Fitting a helical minibinder to a bacterial GST-domain protein

A site that mixes aromatic and aliphatic side chains with charged ones poses a chemical problem: a binder must cover nonpolar surface without stranding polar groups away from water. Here the target is a bacterial GST N-terminal domain-containing protein, and the binder is a 66-residue minibinder that meets it with two helices and a C-terminal tail.

Target sequence: MYTLHTQVGTRATAAELVLHEGDLSYELRHLDITSDEHRSAEFLAVNPRGTVPALVTDGRTVACETIAIMMYLCDRHRLEHLAPAPEDESRGVMIDWITYHATEVQEPIKRYFYAHRHGGTEQVIQDVRDRARLLFNERWQLVENHLRDGGPFHLGDRFSIVDLYLLVTGSFSTPVEDQEYPAIKRCIDLTASRPKVADIYAKHLEGLRNIVEMGVPR

Starting binder: SADESPTELLFRQFQALSAELGRLLRELKANEENGDTADNEEIKAQIRETIRKLDRLGAALDGRVQ

All structures and binding outcomes here are computed predictions, not assay results. Each variant makes replacements in the parent, the best binder so far, and is compared with it.

After p.Arg56Glu, does the binder hold the target more or less avidly? Far less avidly, the prediction suggests. Binder Arg56, in the second helix, rests against target Gly215, whereas glutamate finds no steady partner. Binder Ala60 and Leu61 also lose their backbone hydrogen bonds to target Arg11, so the shorter, oppositely charged side chain may disturb how this helix sits.

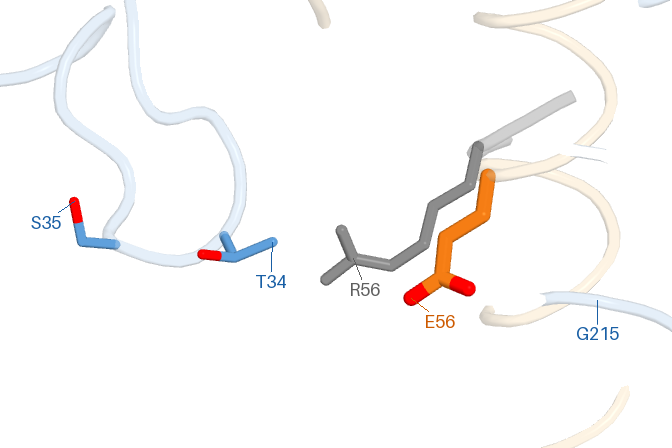
The p.Arg56Glu site, with the old side chain gray, the new one orange, and target Thr34, Ser35 and Gly215 blue. Each close-up shows one of several predicted models, with close polar atoms joined by dashes; the discussion ignores those that don't recur across predictions.

Does p.Phe14Leu with p.Leu61Asp strengthen binding? No, predicted binding gets much weaker. In the binder's first helix, Leu14 keeps target Tyr112 and Phe113 but no longer reaches Arg129. In the second, Asp61 forms a salt bridge with target Arg11 but gives up Ile109, Phe113 and a backbone hydrogen bond to Gln106. Placing a carboxylate among nonpolar groups is probably costly, though either replacement could be responsible.

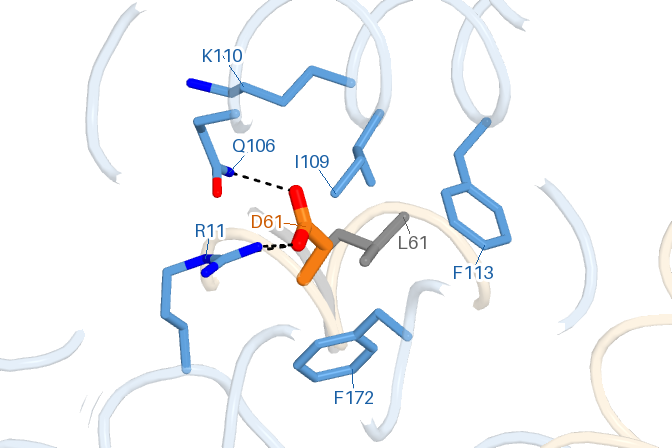
The p.Leu61Asp site with target Arg11, Gln106, Ile109, Phe113 and Phe172.

Is p.Glu4Ser with p.Phe14Tyr predicted to strengthen or weaken binding? It is predicted to weaken it greatly. Near the binder's N-terminus, Ser4 only grazes target Arg209, losing a backbone hydrogen bond. Binder Tyr14 hydrogen-bonds to the backbone of target Phe113 but leaves Tyr112 and Arg129, and the binder shifts. Accommodating the added hydroxyl may drive that movement, although its effect is not isolated.

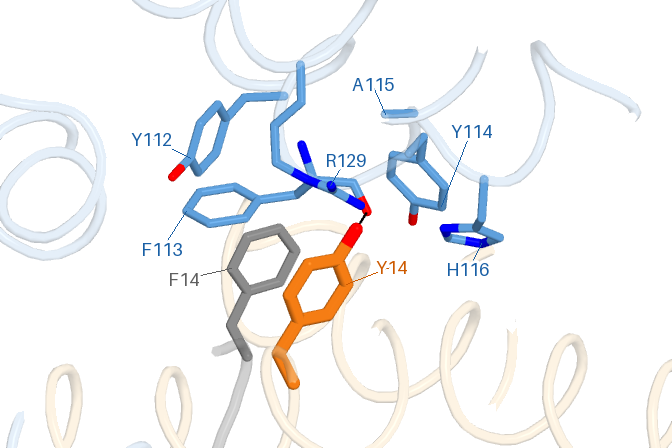
The p.Phe14Tyr site with target Tyr112, Phe113 and Arg129.

Does p.Leu57Asn with p.Gly58Tyr raise binding? It doesn't; it lowers predicted binding. In the binder's second helix, Tyr58 lies against target Phe113 and Tyr114, but the glycine's backbone hydrogen bond to Tyr114 disappears. Polar Asn57 of the binder loses leucine's contact with target Val212. The new aromatic contacts apparently cannot repay these losses.

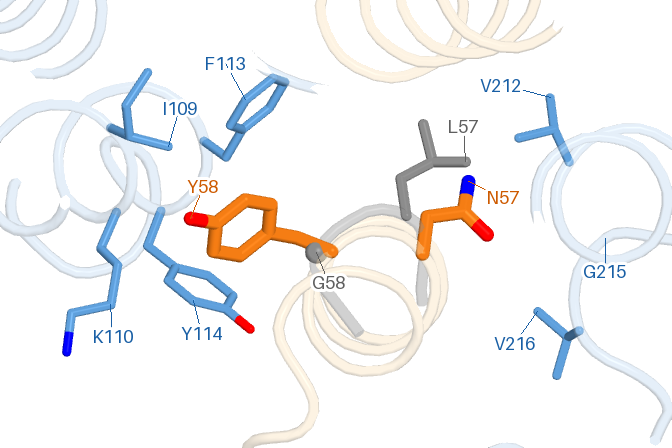
The p.Leu57Asn and p.Gly58Tyr sites with target Phe113, Tyr114, Val212 and Gly215.

What is the impact of p.Leu21Ala on binding strength? Predicted strength decreases sharply, and the variant cannot be placed reliably on the target. Binder Leu21, in the first helix, only brushes target His116 and Ile125, so direct contacts do not explain the drop. Its bulk may instead support the binder's own fold.

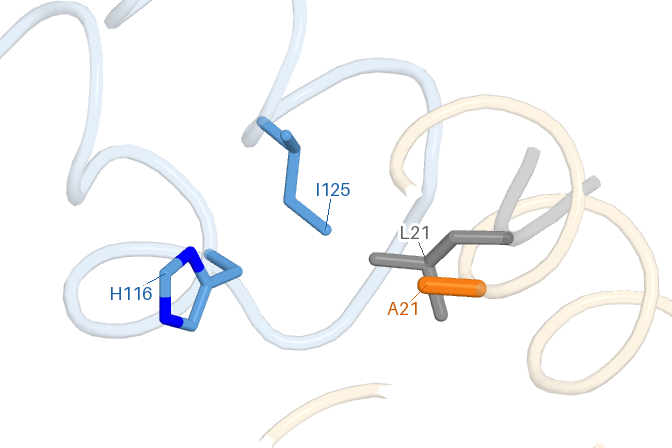
The p.Leu21Ala site with target His116 and Ile125.

Does the variant with p.Leu9Ile and p.Arg26Ala outperform the parent? No, it is predicted to bind far more weakly, with no dependable bound arrangement. In the parent's first helix, Leu9 covers target Val212 and Glu213, while Arg26 forms a salt bridge with target Glu122. Alanine cannot supply that charge, and beta-branched isoleucine suits helices less well than leucine; either could matter.

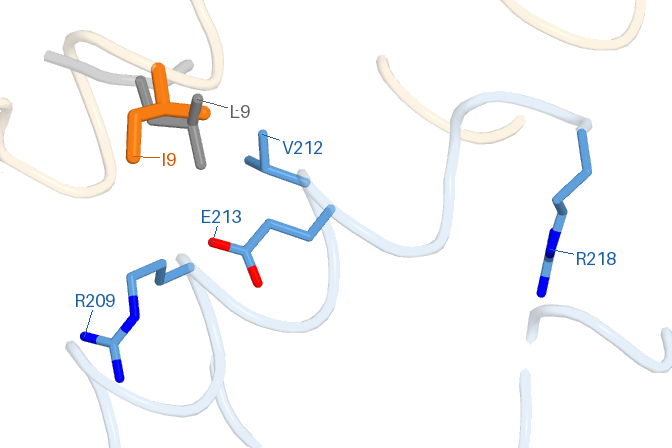
The p.Leu9Ile site with target Arg209, Val212, Glu213 and Arg218.

After p.Leu25Phe, is the target bound more or less avidly? Less avidly, as modelled. Binder Leu25, in the first helix, touches target Thr121 and Glu122, whereas phenylalanine meets Ile125 instead. The larger, rigid ring seems a poorer fit for this edge of the site.

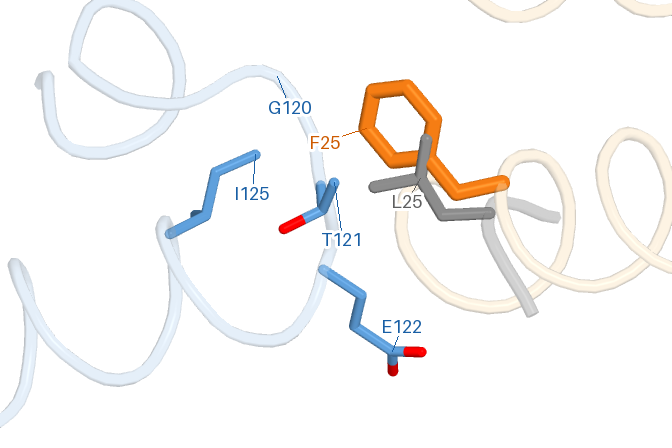
The p.Leu25Phe site with target Gly120, Thr121, Glu122 and Ile125.

Does p.Ile51Lys with p.Leu61Pro strengthen binding? Yes, it strengthens predicted binding, and this variant becomes the parent. Binder Lys51 keeps the second helix's contact with target His116. Binder Pro61 loses target Ile109 but retains Phe113, Phe172 and the backbone hydrogen bonds to Arg11 and Gln106. Next to it, binder Asp62 gains packing against target Lys110 and a hydrogen bond to Tyr114. Proline may stiffen the helix end while keeping it nonpolar, but its share cannot be separated from lysine's.

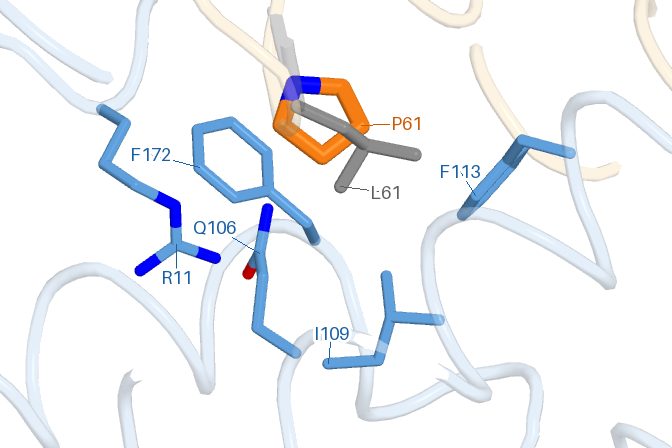
The p.Leu61Pro site with target Arg11, Gln106, Ile109, Phe113 and Phe172.

Is p.Val65Ile predicted to strengthen or weaken binding? Neither; predicted binding stays about the same, and the parent is retained. This tail residue keeps its backbone hydrogen bond to target Arg39, and the larger side chain reaches target Ile33. That extra contact appears to be worth little.

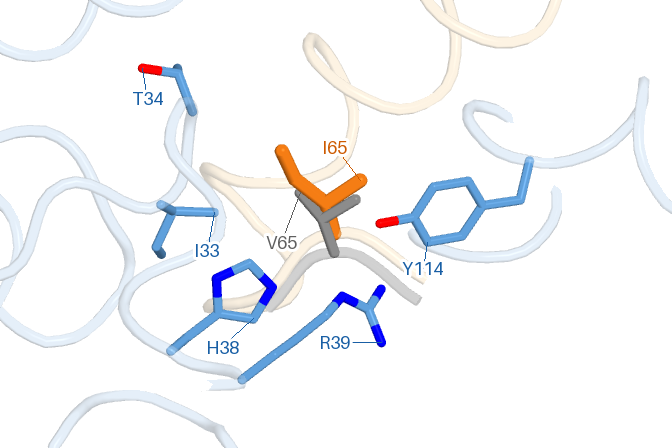
The p.Val65Ile site with target Ile33, His38 and Arg39.

Does p.Ala60Ile raise binding? It does in the prediction, and the replacement is carried forward. In the binder's second helix, Ile60 preserves alanine's backbone hydrogen bond with target Arg11 and its contact with Phe172, while extending to Leu208 and Ile211. Binder Leu10 also gains target Phe172 and Leu208, although binder Pro6 loses the latter. The bigger side chain probably fills nonpolar space that alanine leaves vacant.

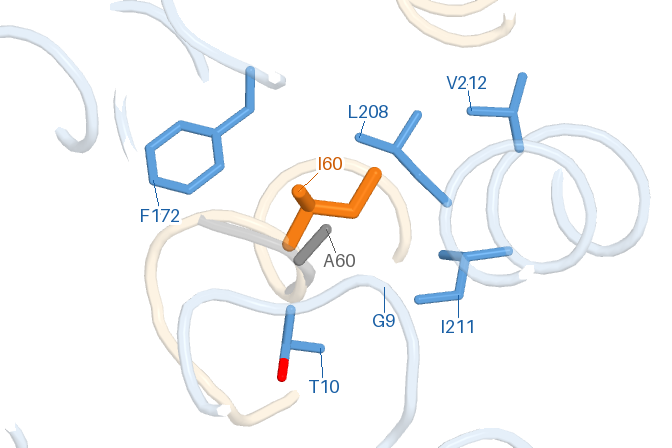
The p.Ala60Ile site with target Phe172, Leu208, Ile211 and Val212.

How do p.Phe11Ser and p.Ala59Ser together affect binding strength? Computed strength increases, and both pass into the parent. In the binder's first helix, Ser11 still touches target Pro175. In the second, Ser59 trades packing on target Ile33 for glancing contacts with Thr10, Ile33, Tyr114 and Ile211. These contacts hardly explain the gain, which may reflect resettling elsewhere: binder Arg56, Leu57 and Pro61 gain target Met214, Phe113 and Lys110, respectively, though binder Thr7 and Phe14 lose some contacts. Neither serine can be credited alone.

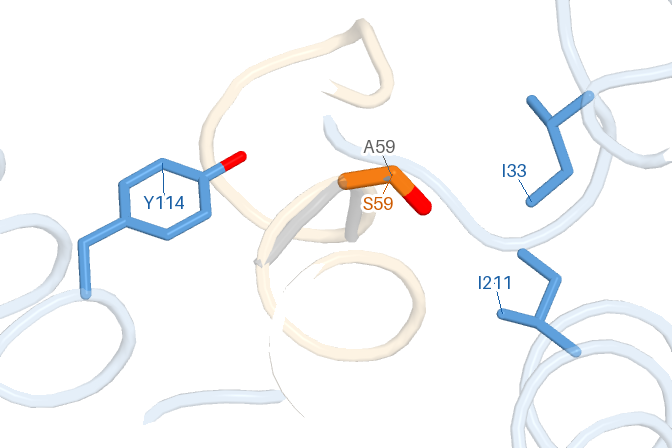
The p.Ala59Ser site with target Ile33, Tyr114 and Ile211.

Does the variant with p.Gln13Val and p.Ile60Val outperform the parent? No, they are predicted to bind alike, so the parent stays. Binder Val13, in the first helix, keeps target Val212 and Val216, and binder Val60 keeps target Phe172, Leu208 and Ile211. Valine seems large enough to serve the patch that isoleucine covers.

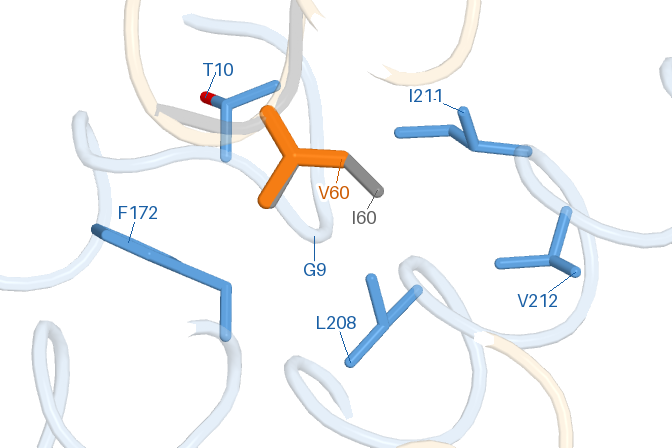
The p.Ile60Val site with target Phe172, Leu208, Ile211 and Val212.

After p.Lys51His and p.Pro61Asn, is binding more or less avid? Less avid, by prediction. Binder His51 still meets target His116. Binder Asn61 hydrogen-bonds to target Arg11 and keeps Lys110, but abandons Ile109, Phe113 and Phe172. As with aspartate here, polar bonds seem a poor exchange for nonpolar packing, although the histidine may contribute.

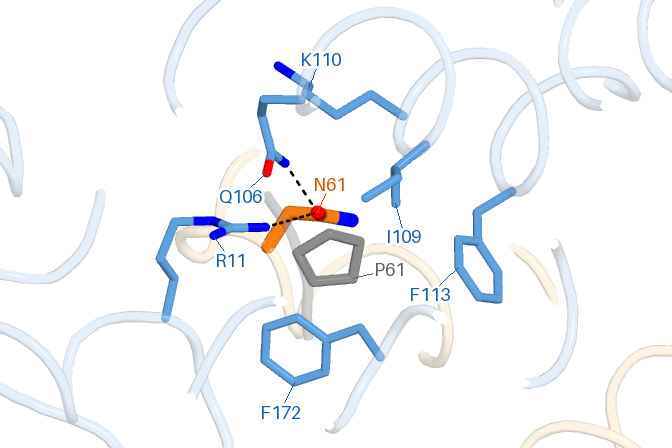
The p.Pro61Asn site with target Arg11, Ile109, Lys110, Phe113 and Phe172.

Does p.Pro6Ser with p.Leu57Val strengthen binding? No, predicted binding gets much weaker, and no trustworthy placement emerges. In the parent, Pro6 sets the first helix against target Leu205 and Arg209, while binder Leu57 spans target Phe113 and Val212. Serine is more polar and valine shorter, so both helices may lose their footing, but the two effects cannot be separated.

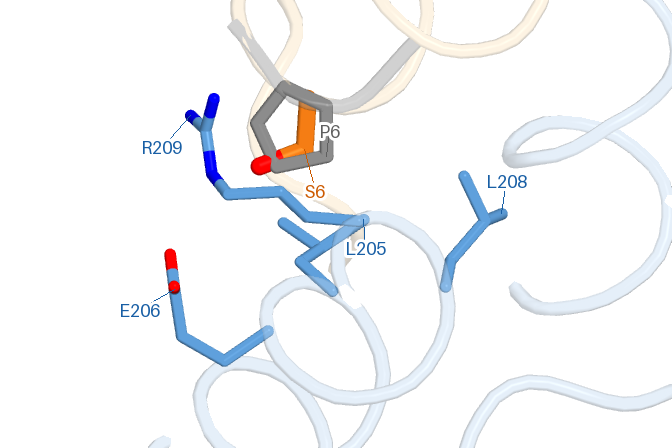
The p.Pro6Ser site, with the variant overlaid on the parent's pose, beside target Leu205, Glu206, Leu208 and Arg209.

Is p.Ser11Met with p.Arg64Asp expected to strengthen or weaken binding? It is expected to weaken it. Binder Met11 adds target Thr174 to its contact with Pro175. In the binder's tail, Asp64 keeps target Thr51 and forms a salt bridge with Arg39, but loses hydrogen bonds to Tyr114 and the Arg49 backbone. Binder Leu57 also leaves target Phe113. The tail's lost bonds or renewed bulk at position 11 could account for the decline.

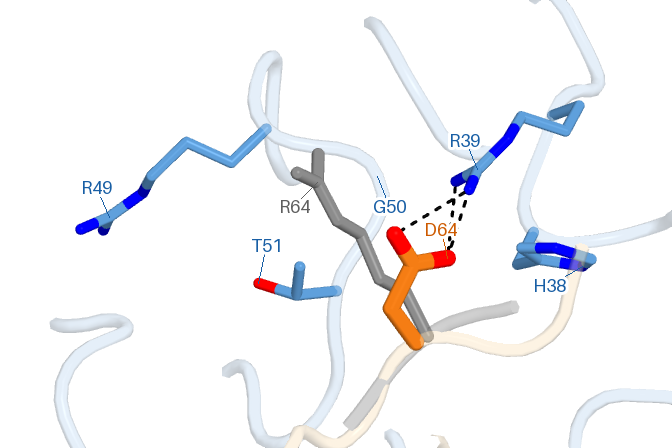
The p.Arg64Asp site with target Arg39, Arg49 and Thr51.

The best design overall carries p.Phe11Ser, p.Ile51Lys, p.Ala59Ser, p.Ala60Ile and p.Leu61Pro. Its interface is modelled with confidence, and it is predicted to bind far better than the starting binder.

Final binder: SADESPTELLSRQFQALSAELGRLLRELKANEENGDTADNEEIKAQIRETKRKLDRLGSIPDGRVQ

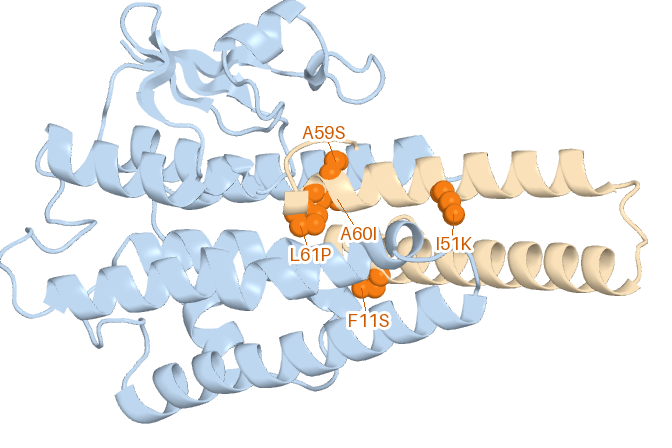
The whole final complex, with the target pale blue, the binder pale orange, and side chains that differ from the start as orange spheres.

The predictions favor a nonpolar center on the binder's second helix: isoleucine or valine at 60 against target Phe172, Leu208 and Ile211, proline at 61 against target Ile109, Phe113 and Phe172, and leucine at 57 against target Phe113 and Val212. Of the gains, only p.Ala60Ile is isolated. In the binder's first helix, they favor keeping Leu21 and Leu25 and, on evidence from paired replacements, Pro6, Leu9 and Phe14. Binder Leu10 packs broadly but is untested, and serines at 11 and 59 are favored as a pair.

Around that center, the favored binder pairs Arg26, Asp55 and Asp62 with target Glu122, Arg117 and Lys110, respectively, and keeps its own Arg56 and Arg64. Binder positions 13 and 65 tolerate the aliphatic replacements tried. The predictions discourage acidic residues at 56 or 64, polar ones at 57 or 61, alanine at 21 and phenylalanine at 25, and they suggest that a new hydrogen bond or salt bridge here seldom repays lost nonpolar packing.